Minibinder design against an LcrH/SycD family type III secretion chaperone from Nitratidesulfovibrio

Target sequence: MSTSYQHSGPEFTEAQMQAMVDGLFAGASIGAVCNMQQEQLEAGYALAYNLYTAGNYRDAETMFRALCVYDHNDERYWLGLAGCRQAQGDLAGAIDAYGLAGAASALGDPAPFVHAGICYMKLGDTENARNTFAGVPFIGDPDNDTHAAMHRKAEAMLELLAGERP

Starting binder: MSRREFLAAIIKGMSPESALLFLFLLASFFDGGDDDELLDEVVEVLEEQFDEDSQDGRLVRLVARRARR

Folding the sequences together gives this model.
């Protein structure tokens, strides 16, 4: 029971899929179960950030991926991962990570979606760029100055794209 | 544009693996006993993206069921 479109990855039985889902939910608390010290996570983040600012995007990406495993609900780690991928030219991988940053913020931070829209523009995918920017005002709080700035940036990007329809 | 249309656009642009992880991450904020309209909208969008009988479609339903119990 596989689709001809998706030949990537193995096919699983219902029992295997159930075990995978149960494991994912068990893993959602890995950091809490392992009693990871917040100071260890902050030290790792600082190092990953320093590697990123030094232009060592490959090593920074590796560290951000590990941070995401230990605390998948910290938006900063997904944003760092996305930024590393974007800097390395992996725009599709960056878009995925920006979307996950948004999910990690419980869809409360508009910034990842502004970044994703810009990645779509760099790919030449103007339709997805417009759709992404158009949705940014639904995210966050317009009374939050940072969120409002992201809303205005998304509107400006939409205006830019209005003259570039295929 | 509605929030549901926005979610559909975001999820459509992601790899299938990332779209499933998107659901997992959101579910971690919403206990299975809560009335979660956002989670329901994400589940509906994902069910539309994957064939009902596909492996990915079955995974979406299993994740949704586990999140709500």
């Amino acid at each position: 029971m596989s689709t001809s479109y998706q030949h990537s990855g193995p096919e699983f039985t219902e029992a295997q899929m159930q075990a995978m889902v149960d494991g994912l939910f068990a893993g959602a608390s890995i950091g809490a179960v392992c009693n990871m010290q917040q100071e260890q996570l902050e030290a790792g983040y600082a190092l990953a950030y320093n590697l990123y600012t030094a232009g060592n995007y490959r090593d920074a990406e590796t560290m951000f991926r590990a941070l995401c495993v230990y605390d998948h609900n910290d938006e900063r780690y997904w944003l760092g991962l996305a930024g590393c991928r974007q800097a390395q030219g992996d725009l599709a991988g960056a878009i995925d990570a920006y979307g996950l940053a948004g999910a990690a913020s419980a869809l409360g931070d508009p910034a990842p979606f502004v970044h994703a829209g810009i990645c779509y523009m760099k790919l030449g995918d103007t339709e997805n760029a417009r759709n992404t920017f158009a949705g940014v005002p639904f995210i966050g709080d317009p009374d939050n100055d940072t969120h409002a700035a992201m809303h205005r940036k998304a509107e400006a990007m939409l205006e830019l794209l209005a003259g570039e329809r295929p | 544009m509605s929030r549901r249309e926005f979610l559909a656009a975001i999820i459509k642009g992601m790899s299938p693996e990332s779209a499933l992880l998107f659901l997992f991450l959101l579910a971690s904020f919403f206990d299975g006993g809560d009335d979660d309209e956002l989670l329901d909208e994400v589940v509906e969008v994902l069910e539309e993206q994957f064939d009902e009988d596909s492996q990915d479609g079955r995974l979406v339903r299993l994740v949704a069921r586990r999140a709500r119990r």

The 69-residue binder starts with helix 1 against the target's Phe113 and Thr132 to Ile139. Helix 2 lies along target Asp96 to Leu107, and helix 4 covers target Met17, Val21 and Phe25. All structures and binding outcomes here are computational estimates, and none has been measured. Each variant is made from, and compared with, the incumbent, the best design so far. Changes are always in the binder, and the residues they contact are the target's.

1. A9G+E17Q+R66I alters Ala9 and Glu17, which graze target Asn131 and Ser8 respectively, and Arg66, which lies on Val21 and Phe25 and forms a salt bridge with Asp22. Predicted binding is weaker. Ile66 keeps the nonpolar contacts but cannot pair with Asp22. That loss is a plausible cause, though glycine may also loosen helix 1, and the changes are not separated.

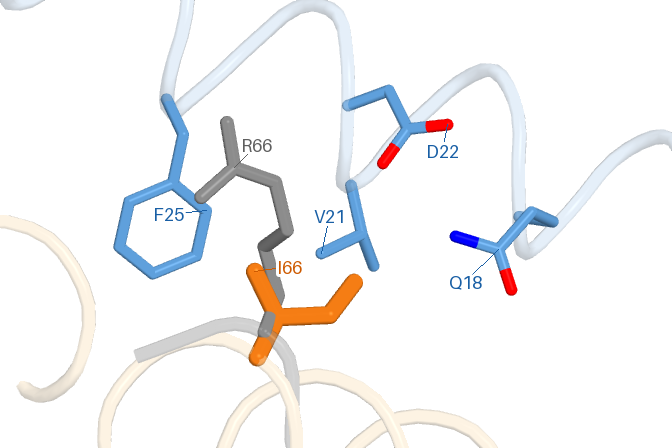
R66I beside target Val21, Asp22 and Phe25, with the old side chain gray, the new one orange and target residues blue. Here and below, any dashes link polar atoms that lie close in one sampled model; the description keeps to bonds found in a majority of the models.

2. F24L replaces a helix 2 ring resting on target Leu24. Predicted affinity hardly moves, and the incumbent stays. Leucine reaches the same partner, so this contact seems not to need an aromatic group.

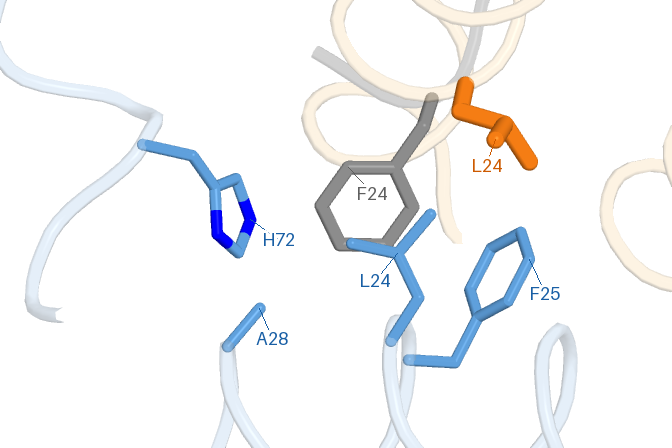
F24L with target Leu24 and Phe25.

3. F22L makes the same substitution where the ring spans target Gly99, Ala103 and Leu107. The variant is predicted to bind far worse. Leucine holds only Ala103. Glycine and alanine leave room on a helix surface, and it probably takes a large side chain to fill it.

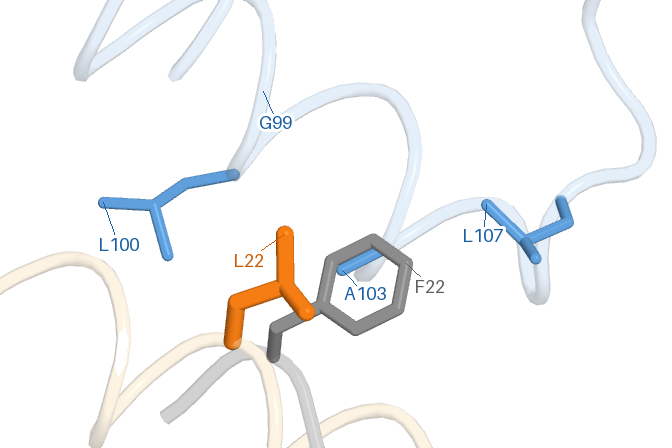
F22L with target Gly99, Ala103 and Leu107.

4. Q55E puts a charge on a helix 4 residue that touches target Glu11, Phe12 and Met17 and hydrogen bonds to the backbone of Pro10 and Phe12. Predicted binding is essentially unchanged. Glutamate keeps the Phe12 bond, while the Pro10 bond and binder Arg58's salt bridge with Glu14 disappear, suggesting that neither is critical.

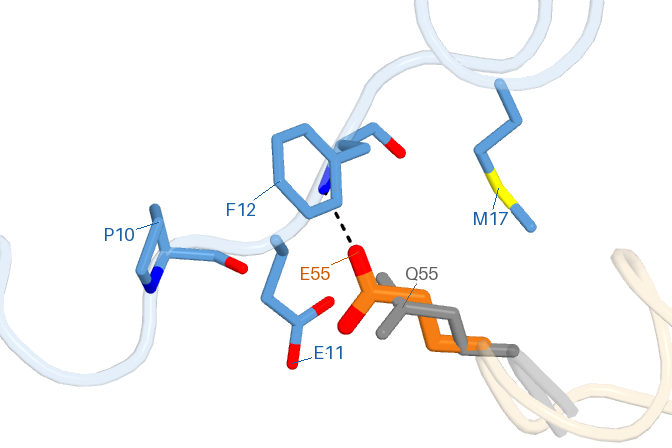
Q55E with target Pro10, Glu11, Phe12 and Met17.

5. L59I reshapes a side chain lying against target Met17. Predicted affinity stays level. Isoleucine also meets Met17, which apparently accepts either branching pattern.

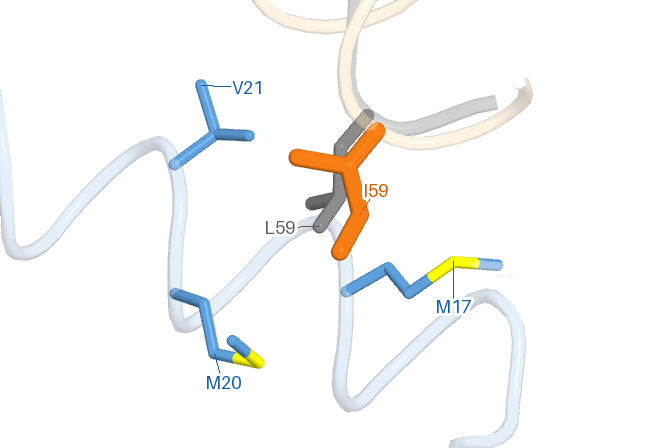
L59I with target Met17, Met20 and Val21.

6. F29R exchanges a helix 2 ring that contacts target Asn73, Ala104 and Ala106. The change is predicted to strengthen binding, and this variant becomes the incumbent. Arginine keeps those partners and hydrogen bonds to the Ala104 backbone. Its long stem can stand in for the ring while its tip reaches a carbonyl, which likely explains the gain.

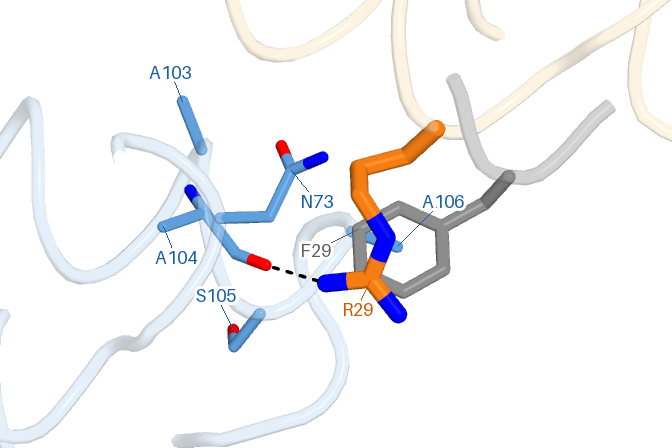
F29R with target Asn73, Ala104 and Ala106.

7. I10T+S15F+A27M changes Ile10, which sits on target Phe113 and Thr132; Ser15, which hydrogen bonds to Asp96 through both side chain and backbone; and Ala27, which touches Phe25. Predicted affinity falls. Thr10 only skims Phe113 and Phe15 keeps just the backbone bond, while Met27 adds contact with target Leu24. Either loss could be responsible.

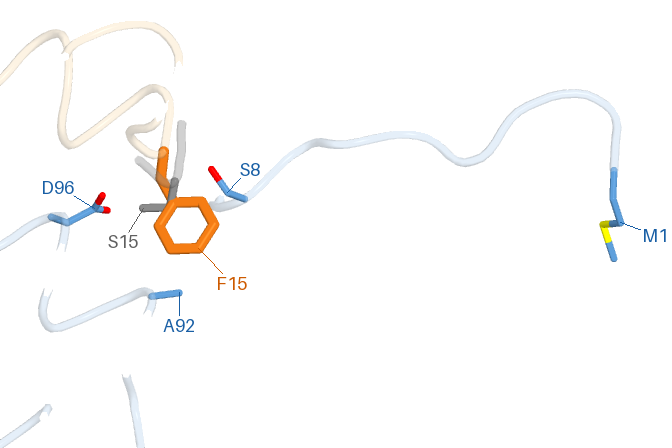
S15F with target Ala92 and Asp96.

8. Q55G removes the side chain that meets target Glu11, Phe12 and Met17 and bonds to the Phe12 backbone. This is predicted to weaken binding. Glycine retains only a faint touch on Met17. Since glutamate is tolerated, the position probably needs reach or helix stability more than the amide itself.

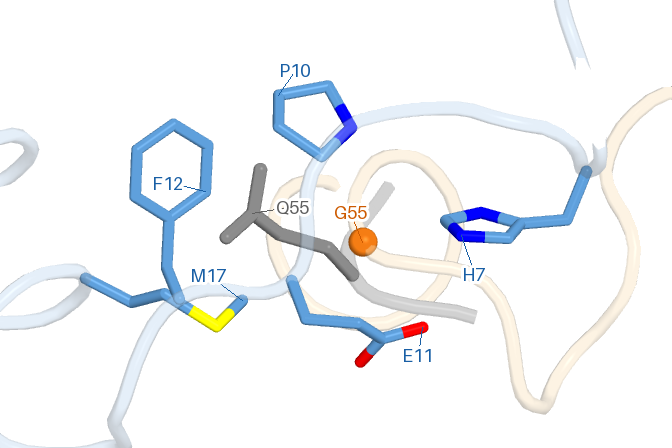
Q55G with target Glu11, Phe12 and Met17.

9. S2T adds a methyl group to a residue that brushes target Phe138. The variant is predicted to bind about as well as the incumbent. Threonine is equally peripheral, consistent with the lack of effect.

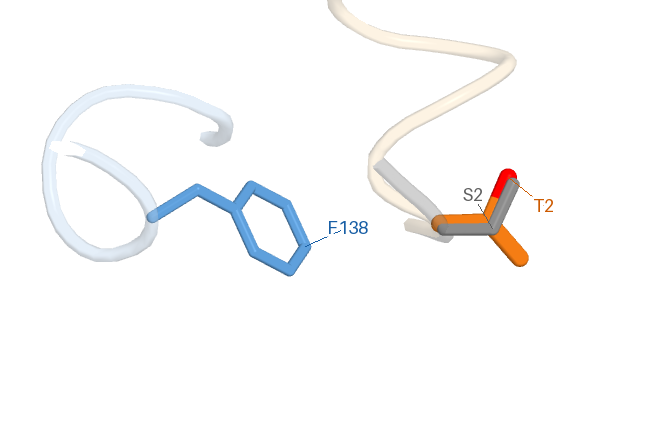
S2T with target Phe138.

10. F6L shrinks a helix 1 residue set among target Phe113, Thr132, Gly135, Phe138 and Ile139. Predicted binding holds steady, so Phe6 stays. Leucine trades Phe138 for Val136 and keeps the rest, suggesting that a branched side chain can fill this pocket.

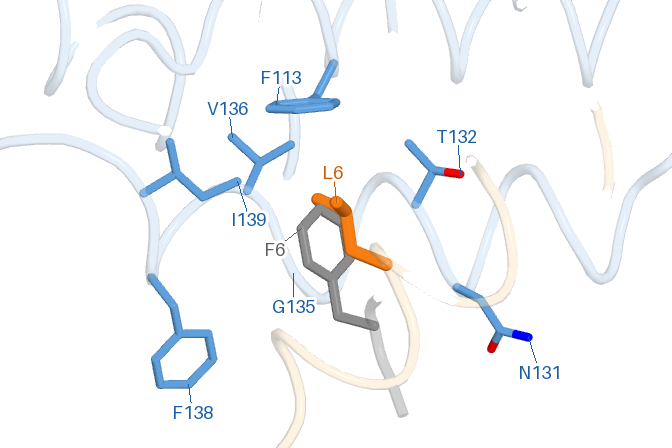
F6L with target Phe113, Thr132, Gly135, Val136, Phe138 and Ile139.

11. I11A+A27T+A67L changes Ile11, which has no stable target contact, and Ala27 and Ala67, both against target Phe25. Predicted affinity rises, and all three changes carry forward. Thr27 stays on Phe25, while Ala11 and Leu67 have no consistent partner in this model. Binder Leu7 and Phe30 gain target Leu107 as binder Phe22 loses it, and binder Leu62 gains Val21. The benefit may come from resettled helices, but no single change can be credited.

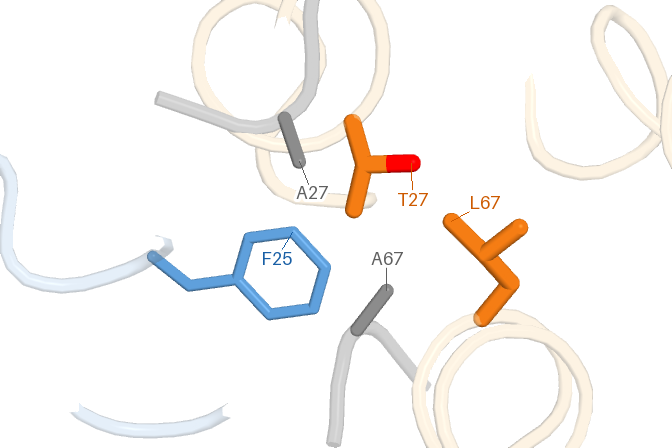
A27T and A67L with target Phe25.

12. R29Y+L38D+L62H replaces Arg29, bonded to the target's Ala104 backbone and touching Ala106; Leu38, at the fringe of Leu107; and Leu62, on Met17, Gln18 and Val21. The combination is predicted to bind worse. Tyr29 keeps the backbone bond and adds one to Asn73. His62 bonds to Glu14 and Gln18 but leaves Val21, and Asp38 has no lasting partner. The extra hydrogen bonds may not repay the loss of the leucines, though tyrosine could also contribute to the decline.

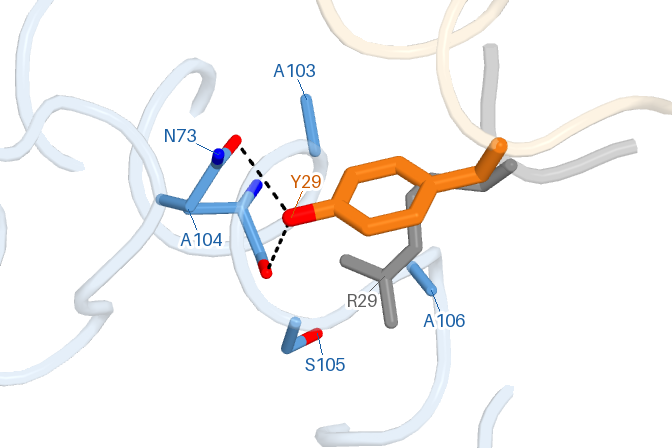
R29Y with target Asn73, Ala104 and Ala106.

13. S2L puts a larger, nonpolar side chain at the position just within reach of target Phe138. Predicted binding weakens. Leucine settles on Gly135 and Ile139, but binder Met1 leaves Asn131 and Ala134, and binder Arg3 leaves Phe138. Unlike the smaller threonine, it may displace the binder's N-terminus.

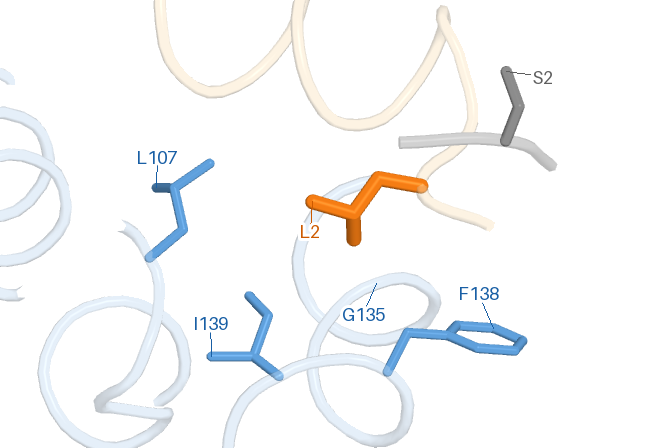
S2L with target Gly135, Phe138 and Ile139.

14. L25E introduces a charge where helix 2 meets target His72, Trp78, Leu100 and Ala103. Predicted affinity is little affected, and Leu25 is retained. Glutamate hydrogen bonds to His72 and lies against Ala103 and Ala104, perhaps offsetting the lost contact with Trp78 and Leu100.

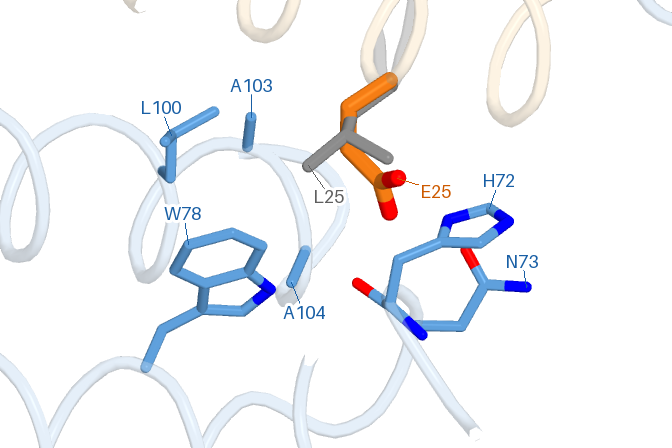
L25E with target His72, Trp78, Leu100, Ala103 and Ala104.

15. D31P changes a loop residue after helix 2 that makes no persistent target contact. Predicted binding is stronger, making this the incumbent. Proline rests on target Phe25, and binder Phe24 gains target Ile30. A nonpolar ring suits the aromatic surface better than a carboxylate and may also stiffen the loop.

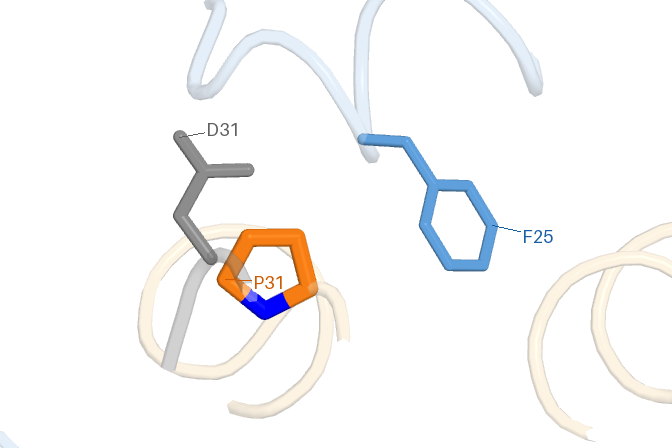
D31P with target Phe25.

16. F6M places a flexible chain in the pocket formed by target Phe113, Thr132, Gly135 and Ile139. Predicted affinity falls sharply. Methionine touches the same residues, and although binder Phe24 loses target Ile30, the contacts do not explain so large a drop. Given leucine's tolerance in an earlier incumbent, the pocket may prefer a ring or branched shape.

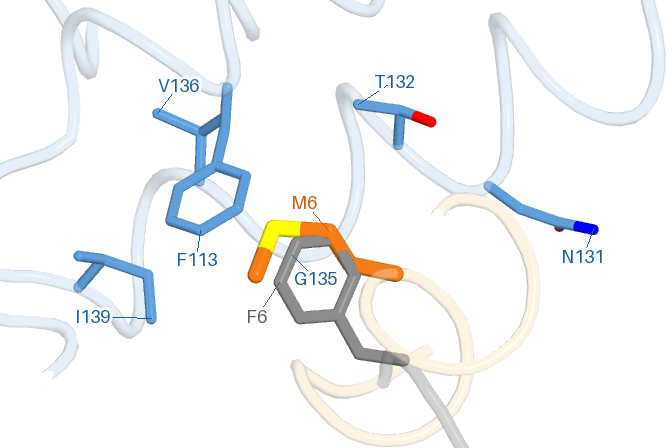
F6M with target Phe113, Thr132, Gly135 and Ile139.

17. L59I revisits the contact with target Met17, now in the Pro31 incumbent. Predicted binding is again much the same, and Leu59 stays. Isoleucine keeps Met17, so the two side chains look interchangeable in both backgrounds.

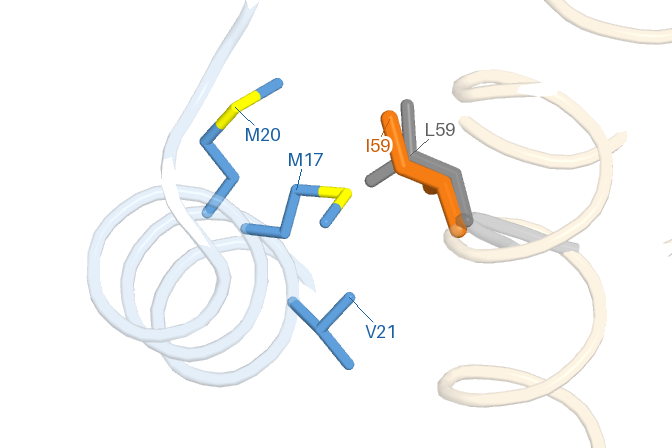
L59I with target Met17, Met20 and Val21.

The best design overall is variant 15, carrying I11A+A27T+F29R+D31P+A67L. It is predicted to bind far better than the start, and its interface is modelled with confidence.

Final binder: MSRREFLAAIAKGMSPESALLFLFLLTSRFPGGDDDELLDEVVEVLEEQFDEDSQDGRLVRLVARRLRR

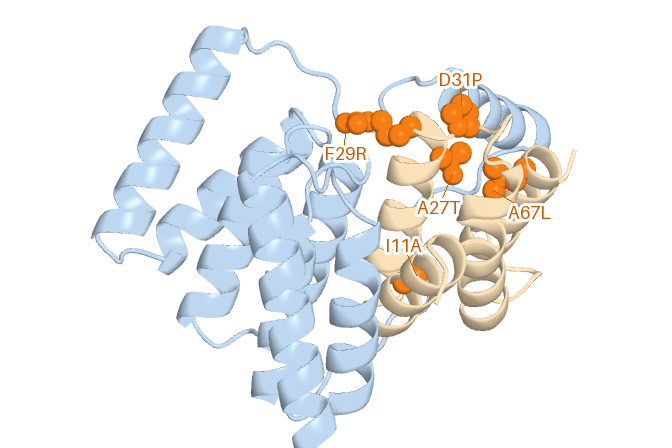
The final complex, with the target pale blue, the binder pale orange and side chains that differ from the start as orange spheres.

The predictions favor well-fitted nonpolar side chains at the heart of this interface. Binder position 22 does best with phenylalanine over target Gly99 and Ala103, and position 6 takes phenylalanine or leucine in the Phe113 pocket. Target Phe25 suits a nonpolar surround, including binder Pro31 and, in the final model, Leu67. Among polar contacts, they favor arginine at binder position 29 for the target's Ala104 backbone, and glutamine or glutamate at 55 for the Phe12 backbone.

Binder Ile10, Leu38 and Leu62 are worth keeping, as are Ser15 for target Asp96 and Arg66 for target Asp22, though evidence for these comes only from combined changes. Binder positions 24 and 59 tolerate similar hydrophobic residues, and 25 accepts glutamate. The predictions argue against leucine at 22, methionine at 6, glycine at 55 and leucine in place of a small polar residue at 2.